Side-chain swaps in a nanobody against a KfrA domain

The nanobody covered a patch of helices and loops on a KfrA N-terminal DNA-binding domain-containing protein from Methylobacteriaceae. On one side, a helix ran into a short polar loop. On the other, helical surfaces mixed leucines with glutamates. All structures and outcomes here are computed predictions, and none was checked by experiment.

Target sequence: MRLNPDLRTKQPESRAMTTVATASRYARRLVEVEARTTGQPVKEVAKHVAARLRQPYGSIWGLLFRAPKTVSAELLVALQEAVERQVRLEIQALENELLAVRLGALRRDDRALEEIEAGIAGLKARLAASQEVAR

Starting nanobody: QVQLQESGGGLVQAGGSLRLSCAASGTTSRRYSSGWYRQAPGKQREWVAGISYDGDTRYADFVKGRFTISRDNAKNTVFLQMNSLKPEDTAVYYCNRRSLLRPGSSDPWGKGTQVTVSS

The two are predicted to dock like this:
């Protein structure tokens, strides 16, 4: 992560709150996307996410619904890697649907096709931006 | 807008079976997931089963293999096969649908179908 000169002059509490906000955003994305794709409620998905990350359920729950003061580096890295993996799977699913339409296996809908293509582009941009930060 | 209609509920003896249907109108999209929920009087609505866009299924722990969720994309319908029914399964059953093309959209719910299991 590039250190911002402003962040270097700030109190440790401001930087910790920014890190927690990032972890909470990652946890929320993981859980909400999986809930939508699987038809499960957020509470059930949060259990599965915690298990896959080898993290306590309470840690994930806290990021979703509480305001913890800190987050471990281990948890933050695990969340970031999981988000990247989820984004790659989302891209693959959209590309598979696009291919199925092109091969005539699904009914053509030009508006839906435009939304799929835009979704792929947006997810690829998100993945590229995330990888730059991880360097 | 997408509308959902549940059907197939009714009165059944313990140990019996019912098949619930959730038919959708107002959309041609196949990119959705769906869930079944239930609500008994005085209780909160609880999740029963979910099915993904590509047919992967998930179940609440209390189901214990008694229920099976499935989908028929040609009929734009999701089903819940309920076997070995118990009196505690008595509830109004609701389905919902979640679009994957427009995350964050309002997700429609059906009006519900009553399931009553007598001892």
């Amino acid at each position: 992560m590039r250190l911002n000169p402003d962040l270097r002059t700030k109190q440790p509490e401001s930087r910790a709150m920014t890190t927690v906000a990032t972890a909470s955003r990652y946890a929320r994305r993981l859980v909400e996307v999986e809930a939508r794709t699987t038809g499960q409620p957020v509470k059930e998905v949060a259990k599965h996410v915690a298990a896959r990350l080898r993290q306590p359920y309470g840690s994930i729950w806290g990021l979703l619904f509480r305001a913890p003061k800190t987050v471990s580096a281990e948890l933050l890295v695990a969340l970031q890697e999981a988000v990247e993996r989820q984004v790659r799977l989302e891209i693959q699913a959209l590309e598979n649907e696009l291919l199925a339409v092109r091969l005539g296996a699904l009914r053509r809908d030009d508006r839906a096709l435009e939304e799929i293509e835009a979704g792929i582009a947006g997810l690829k941009a998100r993945l590229a931006a995330s990888q730059e930060v991880a360097r | 807008q997408v509308q959902l209609q549940e059907s197939g509920g009714g009165l059944v003896q313990a140990g019996g079976s019912l098949r619930l249907s959730c038919a959708a109108s107002g959309t041609t999209s196949r990119r959705y997931s769906s869930g079944w929920y239930r609500q008994a009087p005085g209780k909160q609505r609880e999740w029963v089963a979910g099915i993904s866009y590509d047919g992967d299924t998930r179940y609440a722990d209390f189901v214990k293999g008694r229920f099976t969720i499935s989908r028929d994309n040609a009929k734009n319908t999701v089903f819940l096969q309920m076997n070995s029914l118990k009196p505690e399964d008595t509830a109004v059953y609701y389905c919902n649908r979640r679009s994957l093309l427009r995350p964050g959209s309002s997700d429609p719910w059906g009006k519900g179908t009553q399931v009553t299991v007598s001892s």

Numbering is sequential along each chain, with no antibody scheme applied. Every swap was in the binder and was made on the parent sequence, meaning the best design up to that point.

At the start, binder S33, W47, R58, R98 and S99 gathered around target residues 35 to 41. Binder R31, R102 and D107 formed salt bridges with target E97, E115 and R36, respectively.

Given L101M/D107E, the model expected diminished binding. In CDR3, M101 kept the leucine's contact with target I116 and added L94, but E107 lost the salt bridge to target R36. Binder S33 and R98 also lost hydrogen bonds to the target backbone. Glutamate's extra methylene may have misplaced the charge, although neither swap was tried alone.

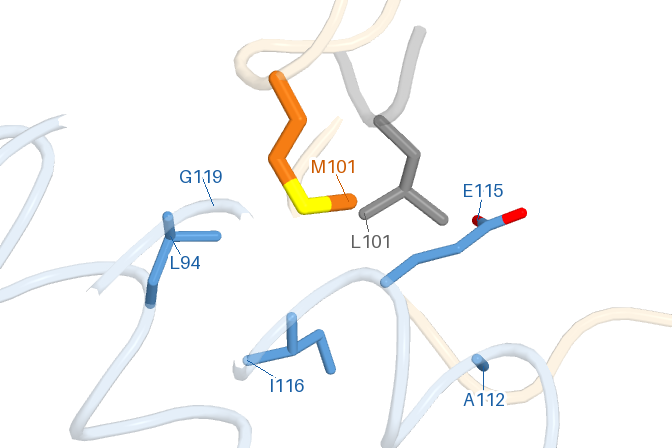
L101M near target L94 and I116, with the old side chain gray, the new one orange and target residues blue. The close-ups each come from a single predicted structure, whose polar contacts are dashed; the text goes by what most predictions agree on, which may be fewer bonds.

R31G/R98E on the binder sent predicted binding far below the parent's, and the model could not place this variant reliably. R31 had paired with target E97, while R98 had lain against target R36 and hydrogen-bonded to the backbone of A35 and Q40. Glycine has no side chain to offer, and glutamate cannot donate those bonds.

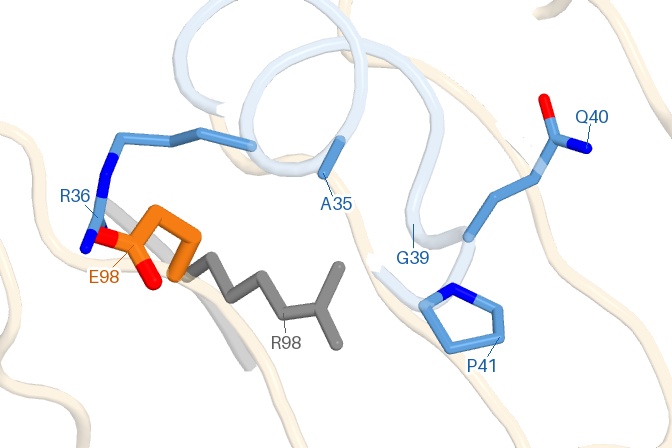
R98E beside target A35, R36 and Q40, with the variant laid onto the earlier design's pose.

When G50D/R102K was assessed, the binder was predicted to underperform the parent badly, with no dependable placement. G50 in CDR2 had grazed target T38 and G39, where an aspartate might not fit. R102 had formed a salt bridge with target E115, and since lysine keeps that charge, G50D seemed the likelier cause.

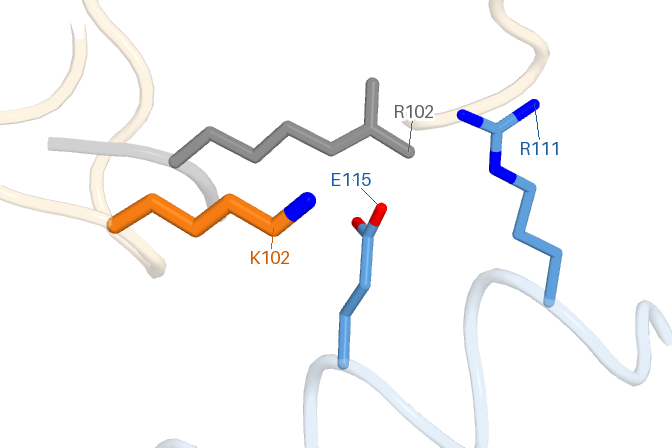
R102K with target R111 and E115.

Carrying R31M/S99D, the binder was predicted to bind better than the parent. In CDR1, M31 still rested against target E97, and neighboring binder R30 took over the salt bridge. D99 kept its backbone hydrogen bond to target R36. An acid near that arginine could be favorable, though no new salt bridge appeared there. This variant became the parent sequence.

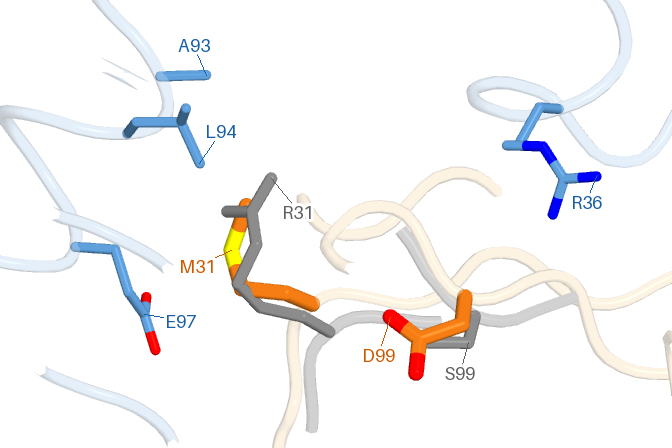
R31M and S99D with target R36, A93, L94 and E97.

Versus the new parent, T28I/R30K/S34V/R98L was predicted to bind far worse, and its position on the target was uncertain. Binder T28 and S34 had made only glancing contacts, whereas R30 had paired with target E97. Leucine at 98, like glutamate earlier, could not supply arginine's hydrogen bonds to the target backbone. That shared loss suggested R98 mattered, though other swaps accompanied it both times.

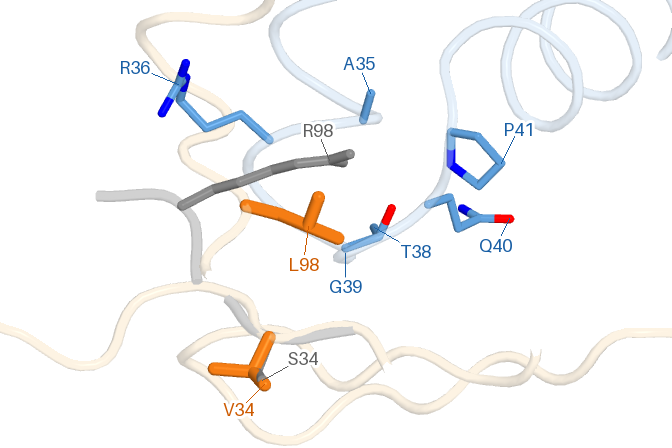
R98L and S34V near target R36, T38 and Q40, with the variant superimposed on the earlier design's pose.

Given M31V/S33G/D54N/L101I, the model expected improved binding. V31 reached target A93 and L94 as well as E97, and I101 met L94 where leucine had met I116. The two branched side chains thus converged on one nonpolar spot, a plausible source of the gain. G33 gave up serine's hydrogen bonds to the backbone of target R36 and G39, while binder S52 settled against target T37. N54 only brushed target L89. All four swaps passed into the parent sequence.

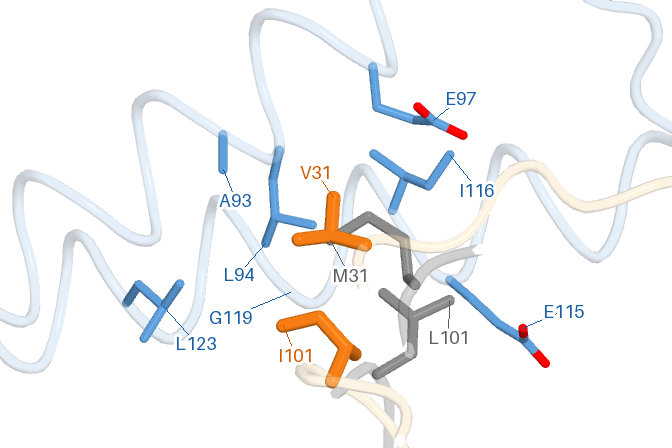
L101I and M31V with target A93, L94, E97 and I116.

S29V/R58Y on the binder lowered predicted binding sharply. In CDR2, R58 had lain along target T38, formed a salt bridge with E34 and hydrogen-bonded to Q40 and H48. Tyrosine still touched T38 and Q40 but made none of the polar links, which probably explained much of the drop. V29, like the serine, met the target only lightly.

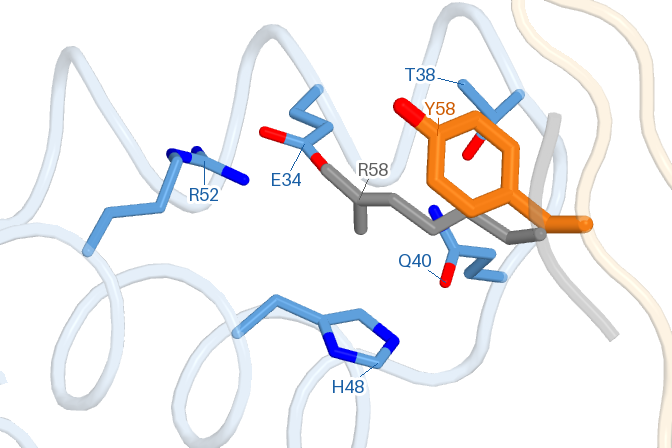
R58Y among target E34, T38, Q40 and H48.

Assessed with S29E/R58T, the binder fell far short of the parent in the model. T58 kept a hydrogen bond to target Q40 and contact with H48 but, being short and neutral, lost E34. Binder E29 found no lasting partner, and V31 lost target L94. A new salt bridge from binder D61 to target K47 evidently did not compensate.

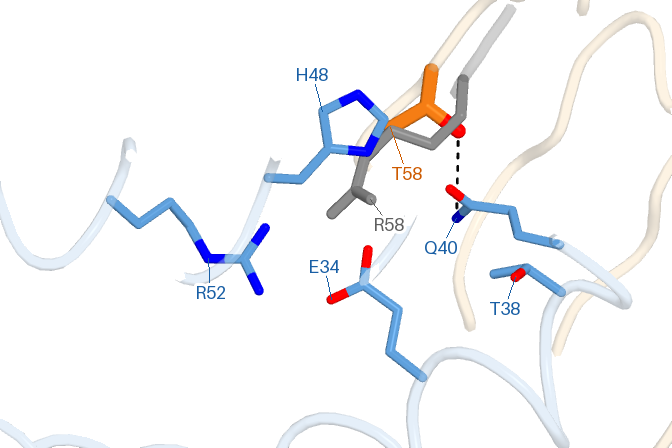
R58T with target E34, Q40, H48 and R52.

Carrying S29G/G33A/S52D/P103M, the binder was expected to bind much worse than the parent. A33 pressed more closely on target T37, while D52 largely lost the serine's contact with it. G29 remained marginal, and M103 made no stable contact. Binder Y53 also lost its packing against target E90, and R58 its hydrogen bond to H48. Added bulk and charge beside T37 may have displaced CDR2.

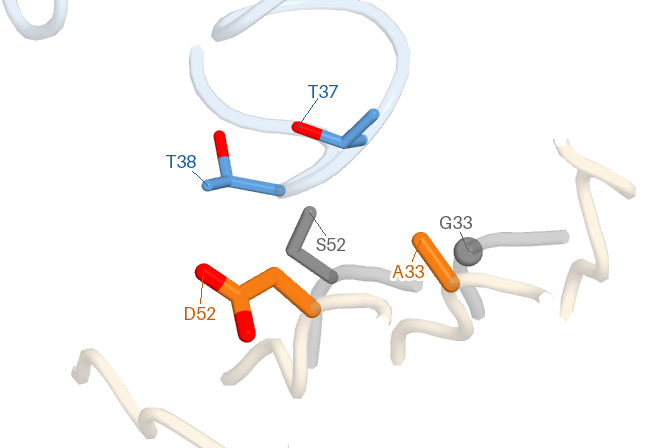
S52D and G33A beside target T37 and T38.

Versus the parent, G33L/Y53K/D99E/I101H was predicted to bind far worse, and no trustworthy arrangement emerged. Binder Y53 had spread across target T37, L89, E90 and A93, a surface that lysine would probably cover less well than a flat ring. The variant also put bulk at 33 beside target T37, lengthened the acid near R36 and made the partner of L94 more polar. The blame could not be divided.

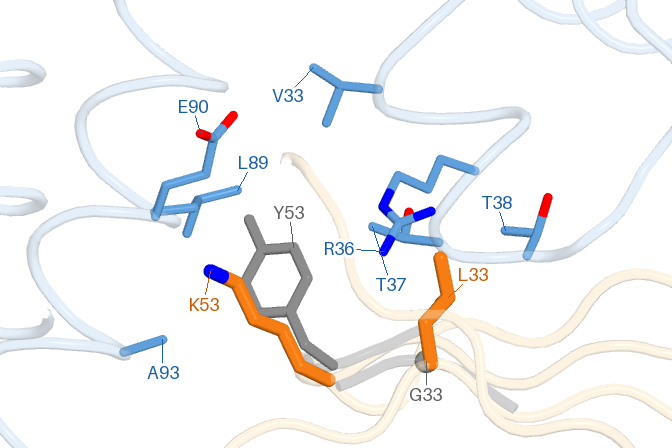
Y53K and G33L near target T37, L89, E90 and A93, with the variant laid onto the earlier design's pose.

Given R102P/P103S, the model expected essentially unaltered binding. The salt bridge to target E115 disappeared, leaving P102 grazing target R36 and S103 grazing E115. That ion pair apparently contributed little, which strengthened the earlier suspicion of G50D. The parent sequence was kept.

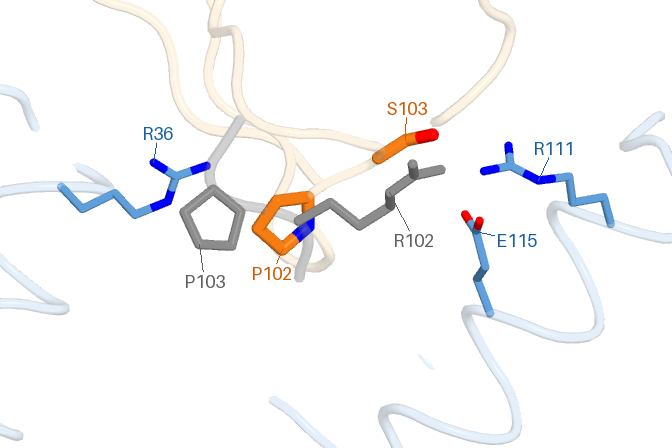
R102P and P103S with target R36, R111 and E115.

Y53F/R102P on the binder left predicted binding about level with the parent's. F53 still covered target L89, E90 and A93, but lost T37 and the hydrogen bond to the E90 backbone. P102 touched target E115 without a salt bridge. The ring seemed to matter more than its hydroxyl, although new hydrogen bonds from CDR1, including binder S34 to the backbone of target T37, may have offset a loss. The parent again stood.

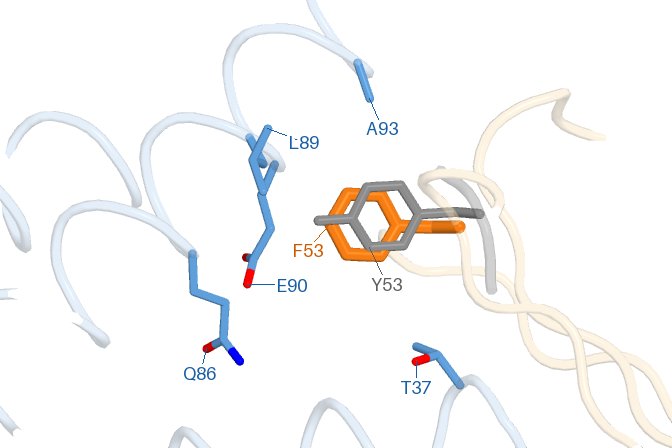
Y53F with target T37, L89, E90 and A93.

When S29I/G33R/I51S/N54D was assessed, the binder was predicted to underperform the parent by a wide margin and could not be positioned with confidence. All four original residues had touched the target only lightly, so lost contacts explained little. Arginine at 33, like leucine before it, may have been too large for the space beside target T37.

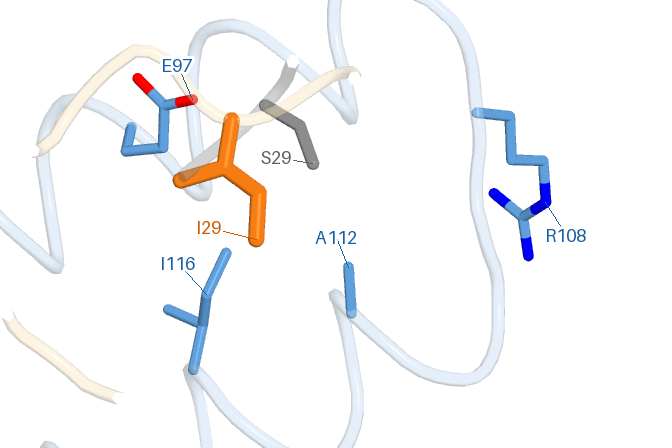
S29I near target E97, R108, A112 and I116.

Carrying V31R/N54D/D99S/I101L, the binder was predicted to bind worse than the parent. This variant was the starting sequence with only S33G retained, so glycine alone did not account for the parent's advantage. R31 regained its salt bridge to target E97 but lost the valine's contact with L94. L101 touched target L94, E115 and I116, S99 kept the backbone bond to R36, and D54 had no regular partner. Nonpolar packing at 31 may have been worth more than the ion pair.

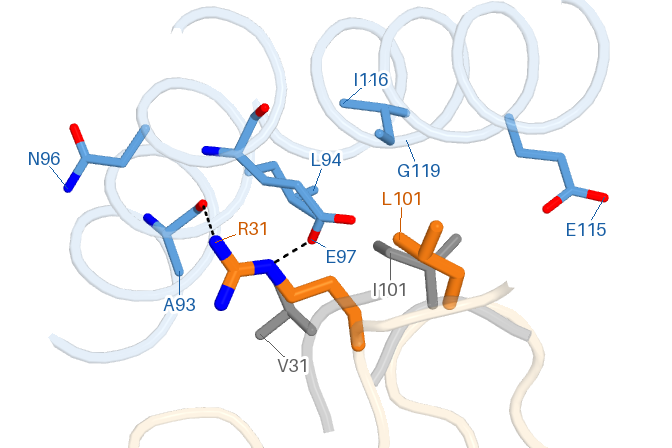
V31R and I101L with target L94, E97, E115 and I116.

Versus the parent, S29E/V31S/G33S/Y59L was expected to bind far worse, despite new polar contacts. E29 paired with target R107 but sat near the like charge of D109. S31 hydrogen-bonded to target E97 while giving up A93 and L94. S33 recovered its bonds to the target backbone, but binder S52 lost T37 and R58 lost its hydrogen bond to H48. Neither residue at 59 engaged the target. The results again suggested that polar gains could not replace the packing of V31.

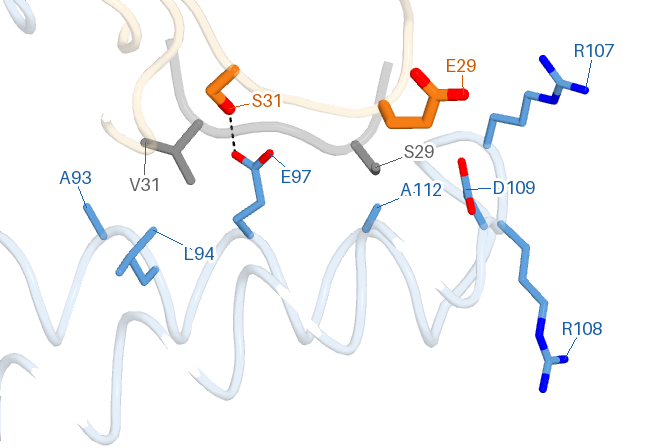
S29E and V31S with target L94, E97, R107 and D109.

Given S29V/S52Y/Y53I/I101V, the model expected greatly diminished binding. Y52 reached target E34 and T38 and hydrogen-bonded to Q86, while binder R58 lost its packing against E34, T38 and Q40, perhaps crowded out by the new ring. I53 kept target T37 and L89 but lost E90 and A93. Contacts from V29 to target I116, and from V101 to L94, E115 and I116, did not rescue the variant.

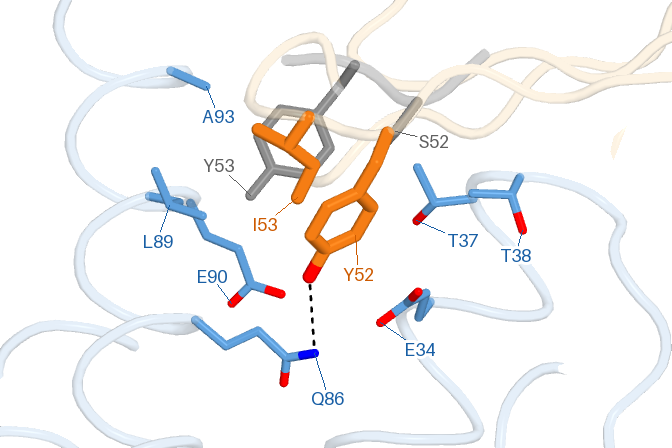
Y53I and S52Y with target E34, T37, T38, Q86 and L89.

The best design overall carried R31V/S33G/D54N/S99D/L101I relative to the start. It was predicted to bind far better than the starting nanobody, and its interface was modelled with confidence.

Final nanobody: QVQLQESGGGLVQAGGSLRLSCAASGTTSRVYGSGWYRQAPGKQREWVAGISYNGDTRYADFVKGRFTISRDNAKNTVFLQMNSLKPEDTAVYYCNRRDLIRPGSSDPWGKGTQVTVSS

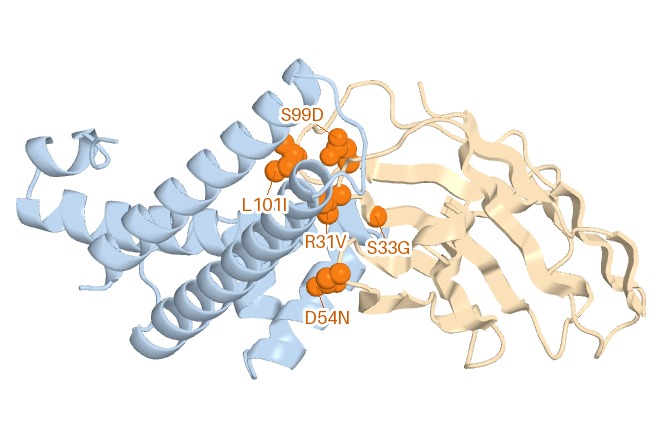
The whole final complex, with the target pale blue, the binder pale orange and side chains that differ from the start as orange spheres.

The predictions favored a binder that grips the target's helix end and loop with polar groups while covering the neighboring helix with nonpolar ones. On the polar side, they favored arginine at binder 58 for target E34, Q40 and H48, and arginine at 98 with aspartate at 107 against target R36. Binder D99 bonded to R36 through its backbone, and the unvaried framework W47 covered target G39 to P41. On the nonpolar side, they favored valine at 31 and isoleucine at 101 around target L94, and tyrosine or phenylalanine at 53 across L89, E90 and A93. Binder R30 added a backbone hydrogen bond to target E97, while the salt bridge from 102 to target E115 appeared dispensable.

The predictions argued against bulk or charge at binder 33, 50 and 52, close to target T37 and T38, and against trading nonpolar contact for extra polar links. Every variant that replaced binder S29 also fared much worse, though its light contacts did not explain why. Because swaps always came in groups, these preferences remain inferences, and the safest modelled choice was to keep S29, keep small residues beside target T37, and preserve both R58 and R98.